SPOR domain-containing protein (Eubacteriales) vs an antibody Fv: what each swap does at the interface

Target, SPOR domain-containing protein from Eubacteriales (possibly one domain of a longer protein): MNRYFELGVYEKEKSDGTGVLGRYSSFNEAKEAINSFNKEDNQIFIIDELEEQDDNSVRQLGEWLYR
Starting antibody, heavy chain (HC) and light chain (LC): VH: EVQLVESGGGLVQPGGSLRLSCAASGFPFGEGRMSWVRQAPGKGLEWVASIIVQFDDTDYADSVKGRFTISADTSKNTAYLQMNSLRAEDTAVYYCARFRLTYRSFQLWGQGTLVTVSS VL: DIQMTQSPSSLSASVGDRVTITCRASQDISSNLAWYQQKPGKAPKLLIYSTSIRYSGVPSRFSGSGSGTDFTLTISSLQPEDFATYYCQQFYKGPPTFGQGTKVEIK

Computed backbone of the complex, before any changes:
């Protein structure tokens, strides 16, 4: 099983800035990576803790939002 | 193991009230977005309301604004939909669903609960 | 609000057929389109998100394509378990909205 952290961004009004920004091996790496992006007031950054299962499905273990 | 279970549906008169519950298990409830999506008999899907639980950030379809209130209780891993001033056009199966913000899609759905608004 | 229009409203097909369902948005939604399958009496299930990405556990016979306003769901070889109603969904701007559905029936 592979565990990883995925950094995404969400914009309530438009999805042009919505999507996956990167994947990281640790929570701290994902959180530090937020600093490398110019966050806009209308954006939410999301860190998803994900685990790939033996059948290739992905289980969400955690989700953290930063506004 | 991951599931959403709705409850609280039933028959109610126009102008009445009903509260729906959505019990969640197998995933981190308090840090996500929960939504209600309804389906009138023989019709398509209509989004009703969403809450970003962490921020208590709610959003509503125009058809239900002022009448419906979405909320969440993280100690019970449960989302709620309080429905007031019900109308015949609110008759539907109500699904709760977990919305993934990054992918803008409804990835996990409950089985639905039927609300019938009739005299 | 962004309107989603599916075509056709219904179709009949045989097992093994290639089935194509289209979805048109009333304005540009980039690639922000998902597809759902719903069987009678059941909740919808996510098939495809972001236009073309199969959700985990979805058979490879399902594929999606398109961008902007015109989108397609294709089932390359229809199976008995694929007889269902299919919905497209956008959430680019405004409230999330769904197409009216396409019912796929056995011929």
């Amino acid at each position: 099983m592979n565990r990883y952290f995925e950094l995404g961004v969400y914009e309530k009004e438009k999805s042009d800035g919505t999507g996956v920004l990167g994947r990281y091996s640790s929570f701290n790496e994902a959180k530090e990576a937020i600093n490398s992006f110019n966050k806009e007031d209308n954006q939410i950054f999301i860190i998803d803790e994900l685990e790939e299962q033996d059948d290739n499905s992905v289980r969400q273990l955690g989700e953290w939002l930063y506004r | 193991e991951v599931q959403l279970v709705e409850s609280g549906g039933g028959l109610v008169q126009p102008g009445g009230s009903l509260r729906l519950s959505c019990a969640a298990s197998g995933f981190p409830f308090g840090e996500g977005r929960m939504s209600w999506v309804r389906q009138a008999p023989g019709k398509g899907l209509e989004w009703v309301a969403s809450i970003i639980v962490q921020f208590d950030d709610t959003d509503y379809a125009d058809s239900v604004k002022g009448r419906f209130t979405i909320s969440a209780d993280t100690s019970k891993n449960t989302a709620y939909l309080q429905m007031n001033s019900l109308r015949a056009e609110d008759t539907a199966v109500y699904y709760c669903a977990r919305f993934r913000l990054t992918y803008r899609s409804f990835q996990l759905w409950g089985q639905g609960t039927l609300v019938t608004v009739s005299s | 609000d962004i309107q989603m229009t599916q075509s056709p409203s219904s179709l009949s097909a045989s097992v093994g057929d290639r089935v194509t369902i289209t979805c048109r948005a009333s304005q540009d939604i980039s690639s922000n389109l998902a597809w759902y399958q719903q069987k009678p009496g059941k909740a919808p299930k996510l098939l495809i998100y972001s236009t073309s990405i199969r959700y985990s556990g979805v058979p490879s016979r399902f594929s999606g394509s398109g961008s902007g306003t015109d989108f397609t769901l294709t089932i390359s070889s229809l199976q008995p378990e694929d007889f269902a109603t299919y919905y497209c969904q956008q959430f680019y701007k405004g409230p999330p909205t769904f197409g009216q559905g396409t019912k796929v029936e056995i011929k």

Numbering is sequential along each chain. Structures and binding effects alike are computed with a model; nothing here is measured.

The site is mostly strand surface. Target Tyr10, Val20, Ile44, Ile46 and Leu65 offer greasy and aromatic contacts. Around them sit acidic residues (Asp16, Asp48, Glu63) and basic ones (Lys12, Arg67). In the starting model, HC Leu101 in CDR-H3 packs on target Tyr10, Ile46 and Leu65, while HC Arg100 pairs with Asp48 and HC Asp57 in CDR-H2 pairs with Lys12. The light chain reaches Ser15, Asp16 and Asn56. Each mutant below is compared with the running best, which at first is the starting antibody.

1. The first mutant is HC G32R / LC Y92K, in CDR-H1 and CDR-L3. The pair is predicted to be neutral, so the running best stays put. HC Gly32 makes only slight contact with target Glu63, whereas Arg32 hydrogen-bonds to that residue's backbone. LC Tyr92 packs on Ser15 and hydrogen-bonds to Asp16; Lys92 keeps only a hydrogen bond from its own backbone to Ser15. A gain on one chain may be offsetting a loss on the other, but the pair can't separate them.

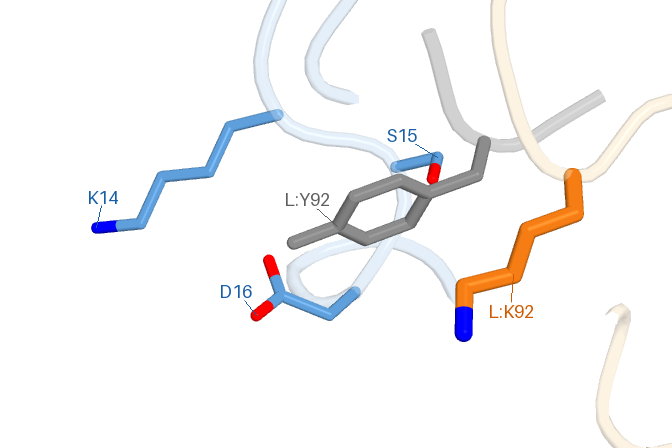
Close-up of LC Y92K, with the old side chain in gray, the new one in orange and target residues Lys14, Ser15 and Asp16 in blue. Dashes in these pictures mark polar contacts in a single prediction; the description keeps to bonds found in a majority of the models.

2. Next is HC T102V, in CDR-H3. The modelled interface is essentially unchanged, and the swap is not carried forward. Thr102 packs on target Gly19 and Val20, while Val102 packs on Ile46 instead. Elsewhere, HC Asp59 gains packing on Lys12 and LC Phe91 on Tyr10, but HC Arg98 loses its salt bridge with Glu63 and LC Tyr92 its packing on Ser15. Thr and Val are similar in size, so one modest contact has probably just replaced another.

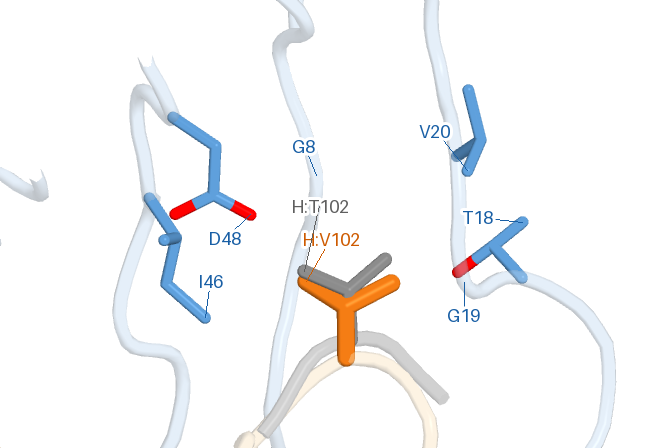
Close-up of HC T102V with target residues Gly8, Thr18, Gly19, Val20, Ile46 and Asp48.

3. HC G32S returns to CDR-H1 with a small polar side chain. It is predicted to be neutral, and the running best is kept. Gly32 only grazes target Glu63, and Ser32 has no lasting contact with the target at all. With so little contact to lose, a flat result is unsurprising.

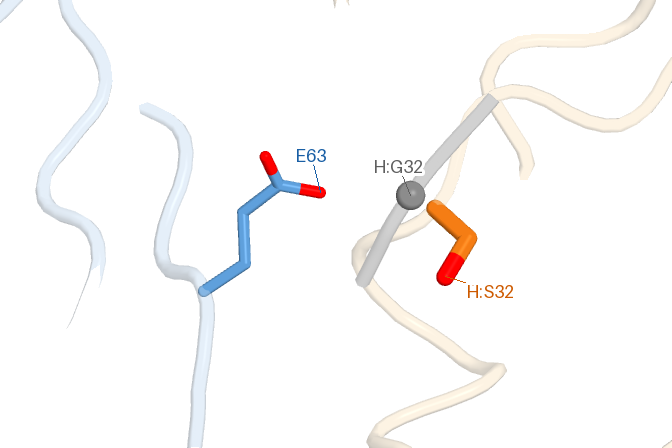
Close-up of HC G32S beside target residue Glu63.

4. HC R100N replaces a long, charged CDR-H3 side chain with a short, neutral one. The modelled interface improves, and this mutant becomes the running best. Arg100 forms a salt bridge with target Asp48 and packs on Gln60. Asn100 gives up the charge pairing but hydrogen-bonds to Asp48, Gln60 and Glu63. HC Tyr103 also gains packing on Asp48 and Leu50, and HC Asp59 on Lys12, while HC Arg104 loses its packing on Ser15 and Thr18. The likely reason is that a compact polar group suits this polar cluster better than a bulky charged one.

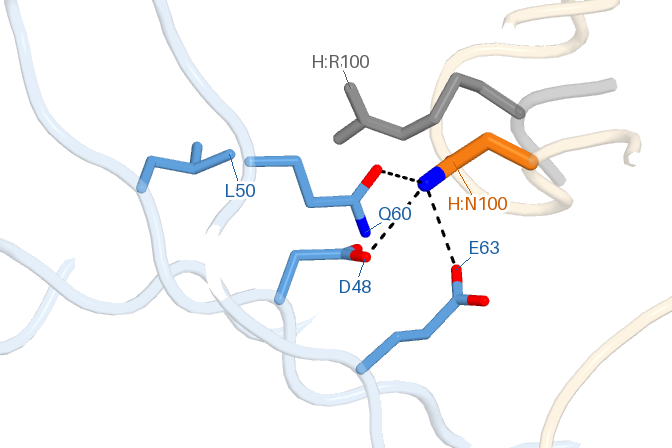
Close-up of HC R100N with target residues Asp48, Leu50, Gln60 and Glu63.

5. HC Q107I puts a greasy side chain near the end of CDR-H3. It is predicted to be deleterious, so Gln107 stays. The residue itself explains little, since both Gln107 and Ile107 make only slight contact with target Gln60. The changes lie elsewhere: HC Leu101 loses packing on Ile46, HC Tyr103 on Asp48 and HC Asp59 on Lys12, while HC Glu31 gains packing on Trp64 and HC Gln54 on Leu65. Those losses may contribute, though the contacts don't settle it.

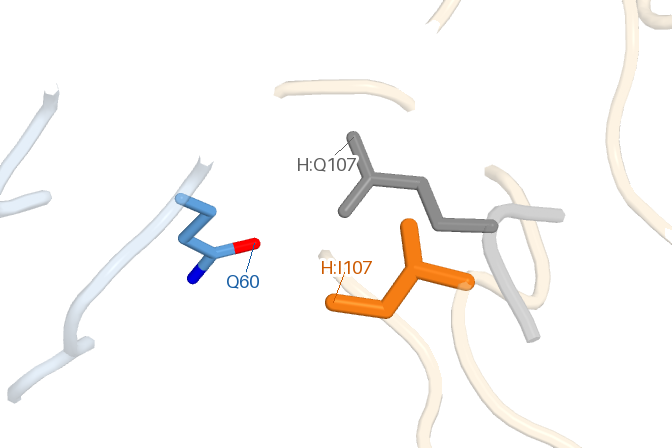
Close-up of HC Q107I with target residue Gln60.

6. HC T102L goes back to position 102, now alongside Asn100. This swap is predicted to be beneficial and is carried forward as the running best. In the previous best, Thr102 hydrogen-bonds to target Asp48. Leu102 instead packs on Val20, Ile46 and Asp48, and its backbone hydrogen-bonds to Glu63. The backbone of HC Leu101 gains a hydrogen bond to Glu63 too, and LC Lys93 packs on Ser15. Leu is larger than Thr or Val, so it probably covers more of the greasy surface; Val102, tried before Asn100 was in place, packed only on Ile46.

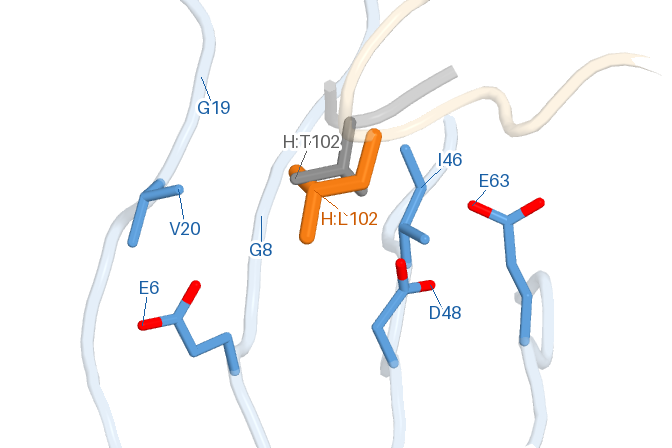
Close-up of HC T102L with target residues Glu6, Gly8, Gly19, Val20, Ile46, Asp48 and Glu63.

7. HC I52L / LC K93R pairs a CDR-H2 swap with one in CDR-L3. The modelled interface deteriorates, and neither swap is kept. On paper the contacts look no poorer: HC Ile52 only brushes target Ile44 and Leu65, while Leu52 packs on Leu65. LC Lys93 packs on Ser15, Arg93 hydrogen-bonds to it, and LC Phe91 gains packing on Tyr10. The contacts therefore don't explain the drop, and the pair doesn't show which swap is responsible.

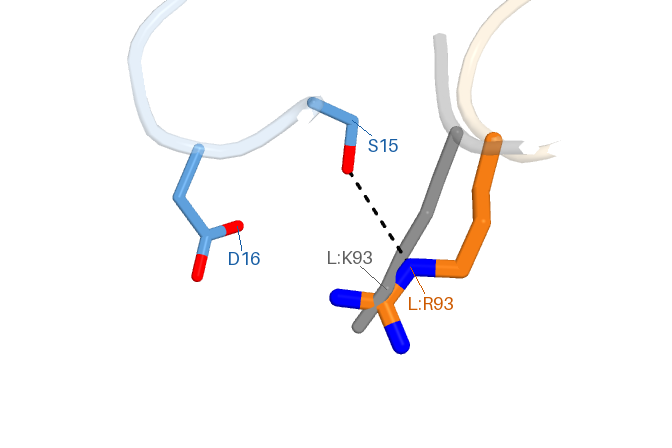
Close-up of LC K93R with target residues Ser15 and Asp16.

8. LC Y55Q, in CDR-L2, trades an aromatic ring for a smaller polar chain. It is predicted to be neutral, leaving the running best as it was. Tyr55 packs on target Gln60; Gln55 makes only light contact with Ser57, Val58 and Gln60. HC Asp59 picks up a salt bridge with Lys12, while LC Lys93 loses its packing on Ser15. The ring seems to add little here that the model can't do without.

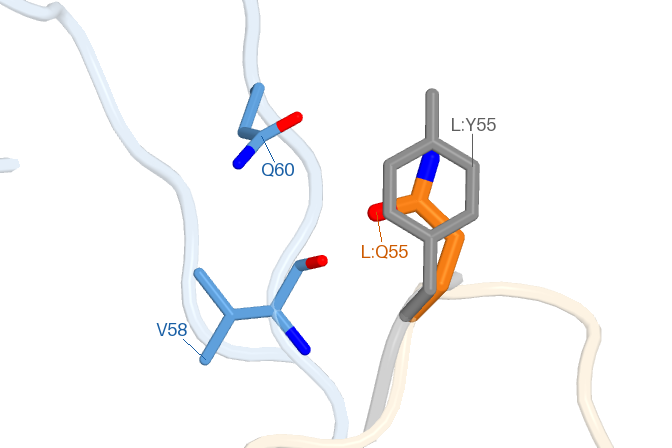
Close-up of LC Y55Q with target residues Val58 and Gln60.

9. HC D57R / HC D59G removes both acidic side chains from this stretch of CDR-H2. The modelled interface deteriorates badly, and the mutant is dropped. Beforehand, Asp57 forms a salt bridge with target Lys12 and Asp59 packs on the same lysine. Afterwards the model can't place either new residue against the target with any confidence, so there are no new contacts to interpret. Putting a positive charge near Lys12 while removing negative ones is a plausible cause, but the two swaps can't be separated here.

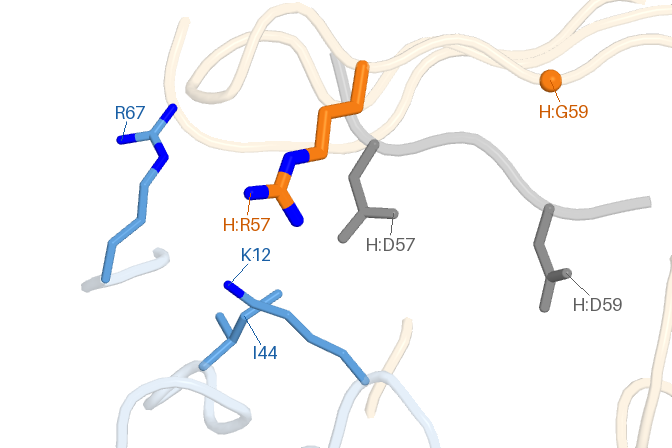
Close-up of HC D57R / HC D59G with target residues Lys12, Ile44 and Arg67.

10. HC L101F places an aromatic ring at the centre of CDR-H3. It is predicted to be strongly deleterious, so Leu101 stays. Oddly, the listed contacts grow. Phe101 still packs on target Tyr10, Ile46 and Leu65, adds Glu63, and its backbone hydrogen-bonds to both Thr18 and Glu63. HC Asp57 also gains a salt bridge with Arg67, and HC Arg104 a hydrogen bond to the backbone of Thr18. The contacts don't account for the result; the ring may simply be too bulky for this spot.

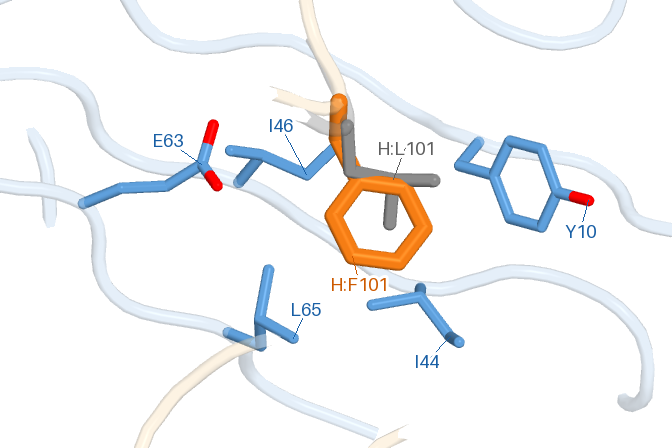
Close-up of HC L101F with target residues Tyr10, Ile44, Ile46, Glu63 and Leu65.

11. HC L101M / LC K93R tries a flexible, unbranched side chain at the same heavy-chain position. The modelled interface deteriorates, and the running best stands. Met101 keeps its packing on target Tyr10 and Leu65 and its backbone hydrogen bond to Glu63, but loses Ile46. LC Arg93 swaps packing on Ser15 for a salt bridge with Asp16. HC Arg33 gains a hydrogen bond to Tyr10, and LC Tyr92 one to Asp16. Losing the greasy contact with Ile46 may matter, although LC K93R could share the blame.

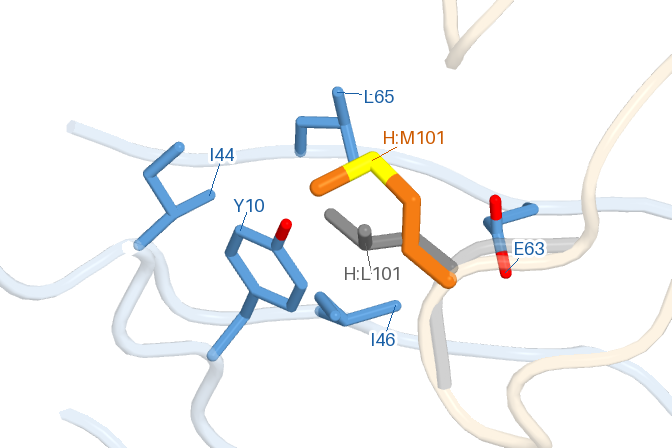
Close-up of HC L101M with target residues Tyr10, Ile44, Ile46, Glu63 and Leu65.

12. HC D59G tests one half of the earlier CDR-H2 double mutant by itself. It is predicted to be deleterious, and Asp59 is retained. Asp59 packs on target Lys12, while Gly59 has no lasting contact. The simplest reading is that a negative charge beside this lysine is useful and glycine has nothing to replace it with. The drop is smaller than for the double mutant.

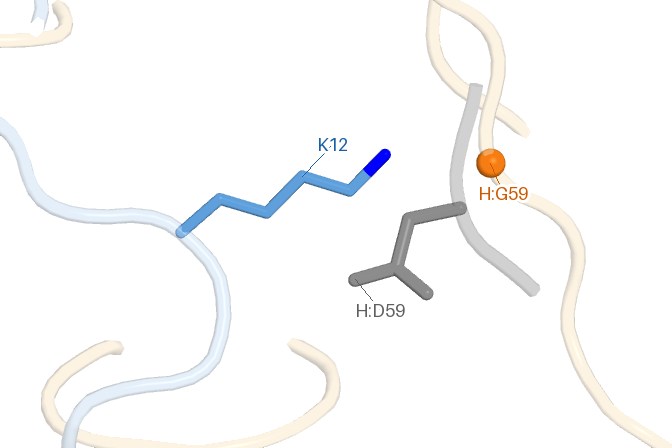
Close-up of HC D59G with target residue Lys12.

13. LC R54L swaps a charged CDR-L2 side chain for a greasy one. The modelled interface deteriorates, so Arg54 remains. Arg54 forms a salt bridge with target Asp55 and hydrogen-bonds to its backbone, and Leu54 loses both. Packing on Ser57 and the backbone-to-backbone hydrogen bond with Val58 survive, and HC Asp57 gains a salt bridge with Arg67. Leu can't pair with an acidic residue, which probably explains the loss.

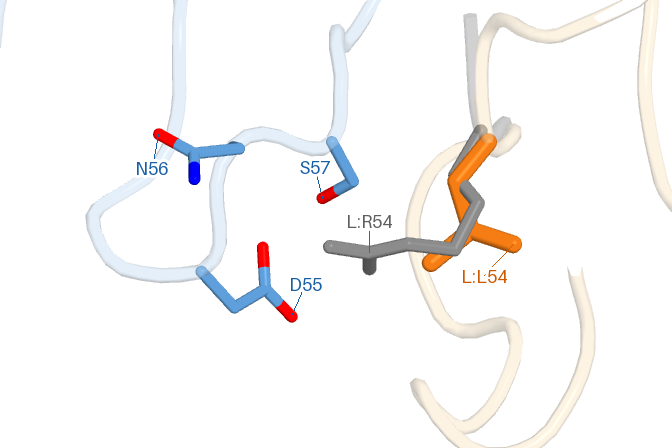
Close-up of LC R54L with target residues Asp55, Asn56 and Ser57.

14. HC D57N neutralises the other CDR-H2 aspartate and barely alters its size. It is predicted to be neutral, and the running best is unchanged. Asp57 has a salt bridge with target Lys12; Asn57 loses it and only skims Ile44 and Arg67. Asp59 is still present in this mutant, so its negative charge may be enough near Lys12.

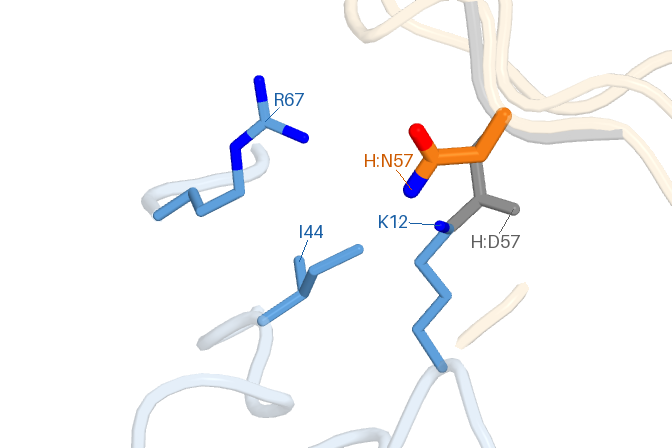
Close-up of HC D57N with target residues Lys12, Ile44 and Arg67.

15. HC L102P / LC F91Q changes the tip of CDR-H3 together with a CDR-L3 residue. The modelled interface deteriorates sharply, and both swaps are discarded. Leu102 packs on target Val20, Ile46 and Asp48, with a backbone hydrogen bond to Glu63. Pro102 packs only on Gly8 and Ile46, and HC Leu101 loses its own backbone hydrogen bond to Glu63. HC Arg33 gains a hydrogen bond to Tyr10 and HC Arg98 a salt bridge with Glu63. LC residue 91 makes slight contact with Tyr10 either way. Proline's rigidity may disturb the loop, but the pairing leaves that unproven.

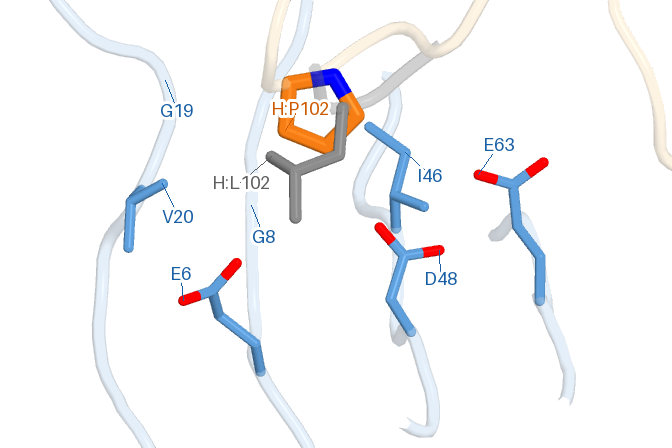
Close-up of HC L102P with target residues Glu6, Gly8, Gly19, Val20, Ile46, Asp48 and Glu63.

16. HC Q54K / LC G94W combines a charged CDR-H2 side chain with a large aromatic one in CDR-L3. Together they are predicted to be beneficial, and the mutant becomes the running best. Lys54 keeps the hydrogen bond that Gln54 makes to the backbone of target Leu65. LC Gly94 has no lasting contact, whereas Trp94 hydrogen-bonds to Tyr10. HC Glu31 gains a hydrogen bond to the backbone of Leu65, HC Asp59 a salt bridge with Lys12, and HC Asn100 packing on Gln60. Trp94's new contact is the clearest local change, but the pair doesn't show how much each swap contributes.

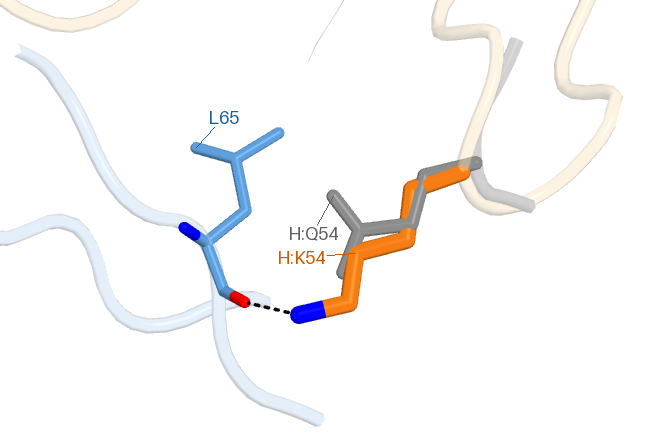
Close-up of HC Q54K with target residue Leu65.

The overall best is this last mutant, which carries HC R100N, HC T102L, HC Q54K and LC G94W. Its modelled interface is far better than the starting antibody's.

Final antibody, HC and LC: VH: EVQLVESGGGLVQPGGSLRLSCAASGFPFGEGRMSWVRQAPGKGLEWVASIIVKFDDTDYADSVKGRFTISADTSKNTAYLQMNSLRAEDTAVYYCARFNLLYRSFQLWGQGTLVTVSS VL: DIQMTQSPSSLSASVGDRVTITCRASQDISSNLAWYQQKPGKAPKLLIYSTSIRYSGVPSRFSGSGSGTDFTLTISSLQPEDFATYYCQQFYKWPPTFGQGTKVEIK

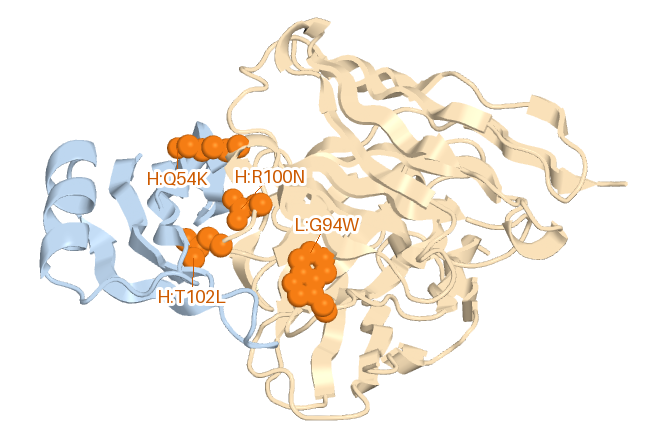
The whole final complex, with the target in pale blue, the binder in pale orange and the side chains that differ from the start as orange spheres.

So what does this target want from a binder? The predictions favor a CDR-H3 with a greasy core and a compact polar neighbour. Leu fits best at HC 101, against target Tyr10, Ile46 and Leu65: Phe is much worse, and Met is worse in a pair. Leu also suits HC 102, over Val20 and Ile46, where Val gains nothing and Pro fails badly alongside a second swap. At HC 100, near Asp48, Gln60 and Glu63, short polar Asn beats Arg. Gln is better left alone at HC 107, for reasons the contacts don't show.

Around that core, charge matters. Keep an acidic residue at HC 59 for Lys12, and Arg at LC 54 for Asp55. HC 57 tolerates Asn, but Arg there appears only in a failed pair. Lys at HC 54 and Trp at LC 94 are favored together, not proven separately. HC 32 and LC 55 look forgiving. Arg at LC 93 appears only in two losing pairs, so it remains doubtful rather than excluded. Whether any of these antibodies really binds is still unknown.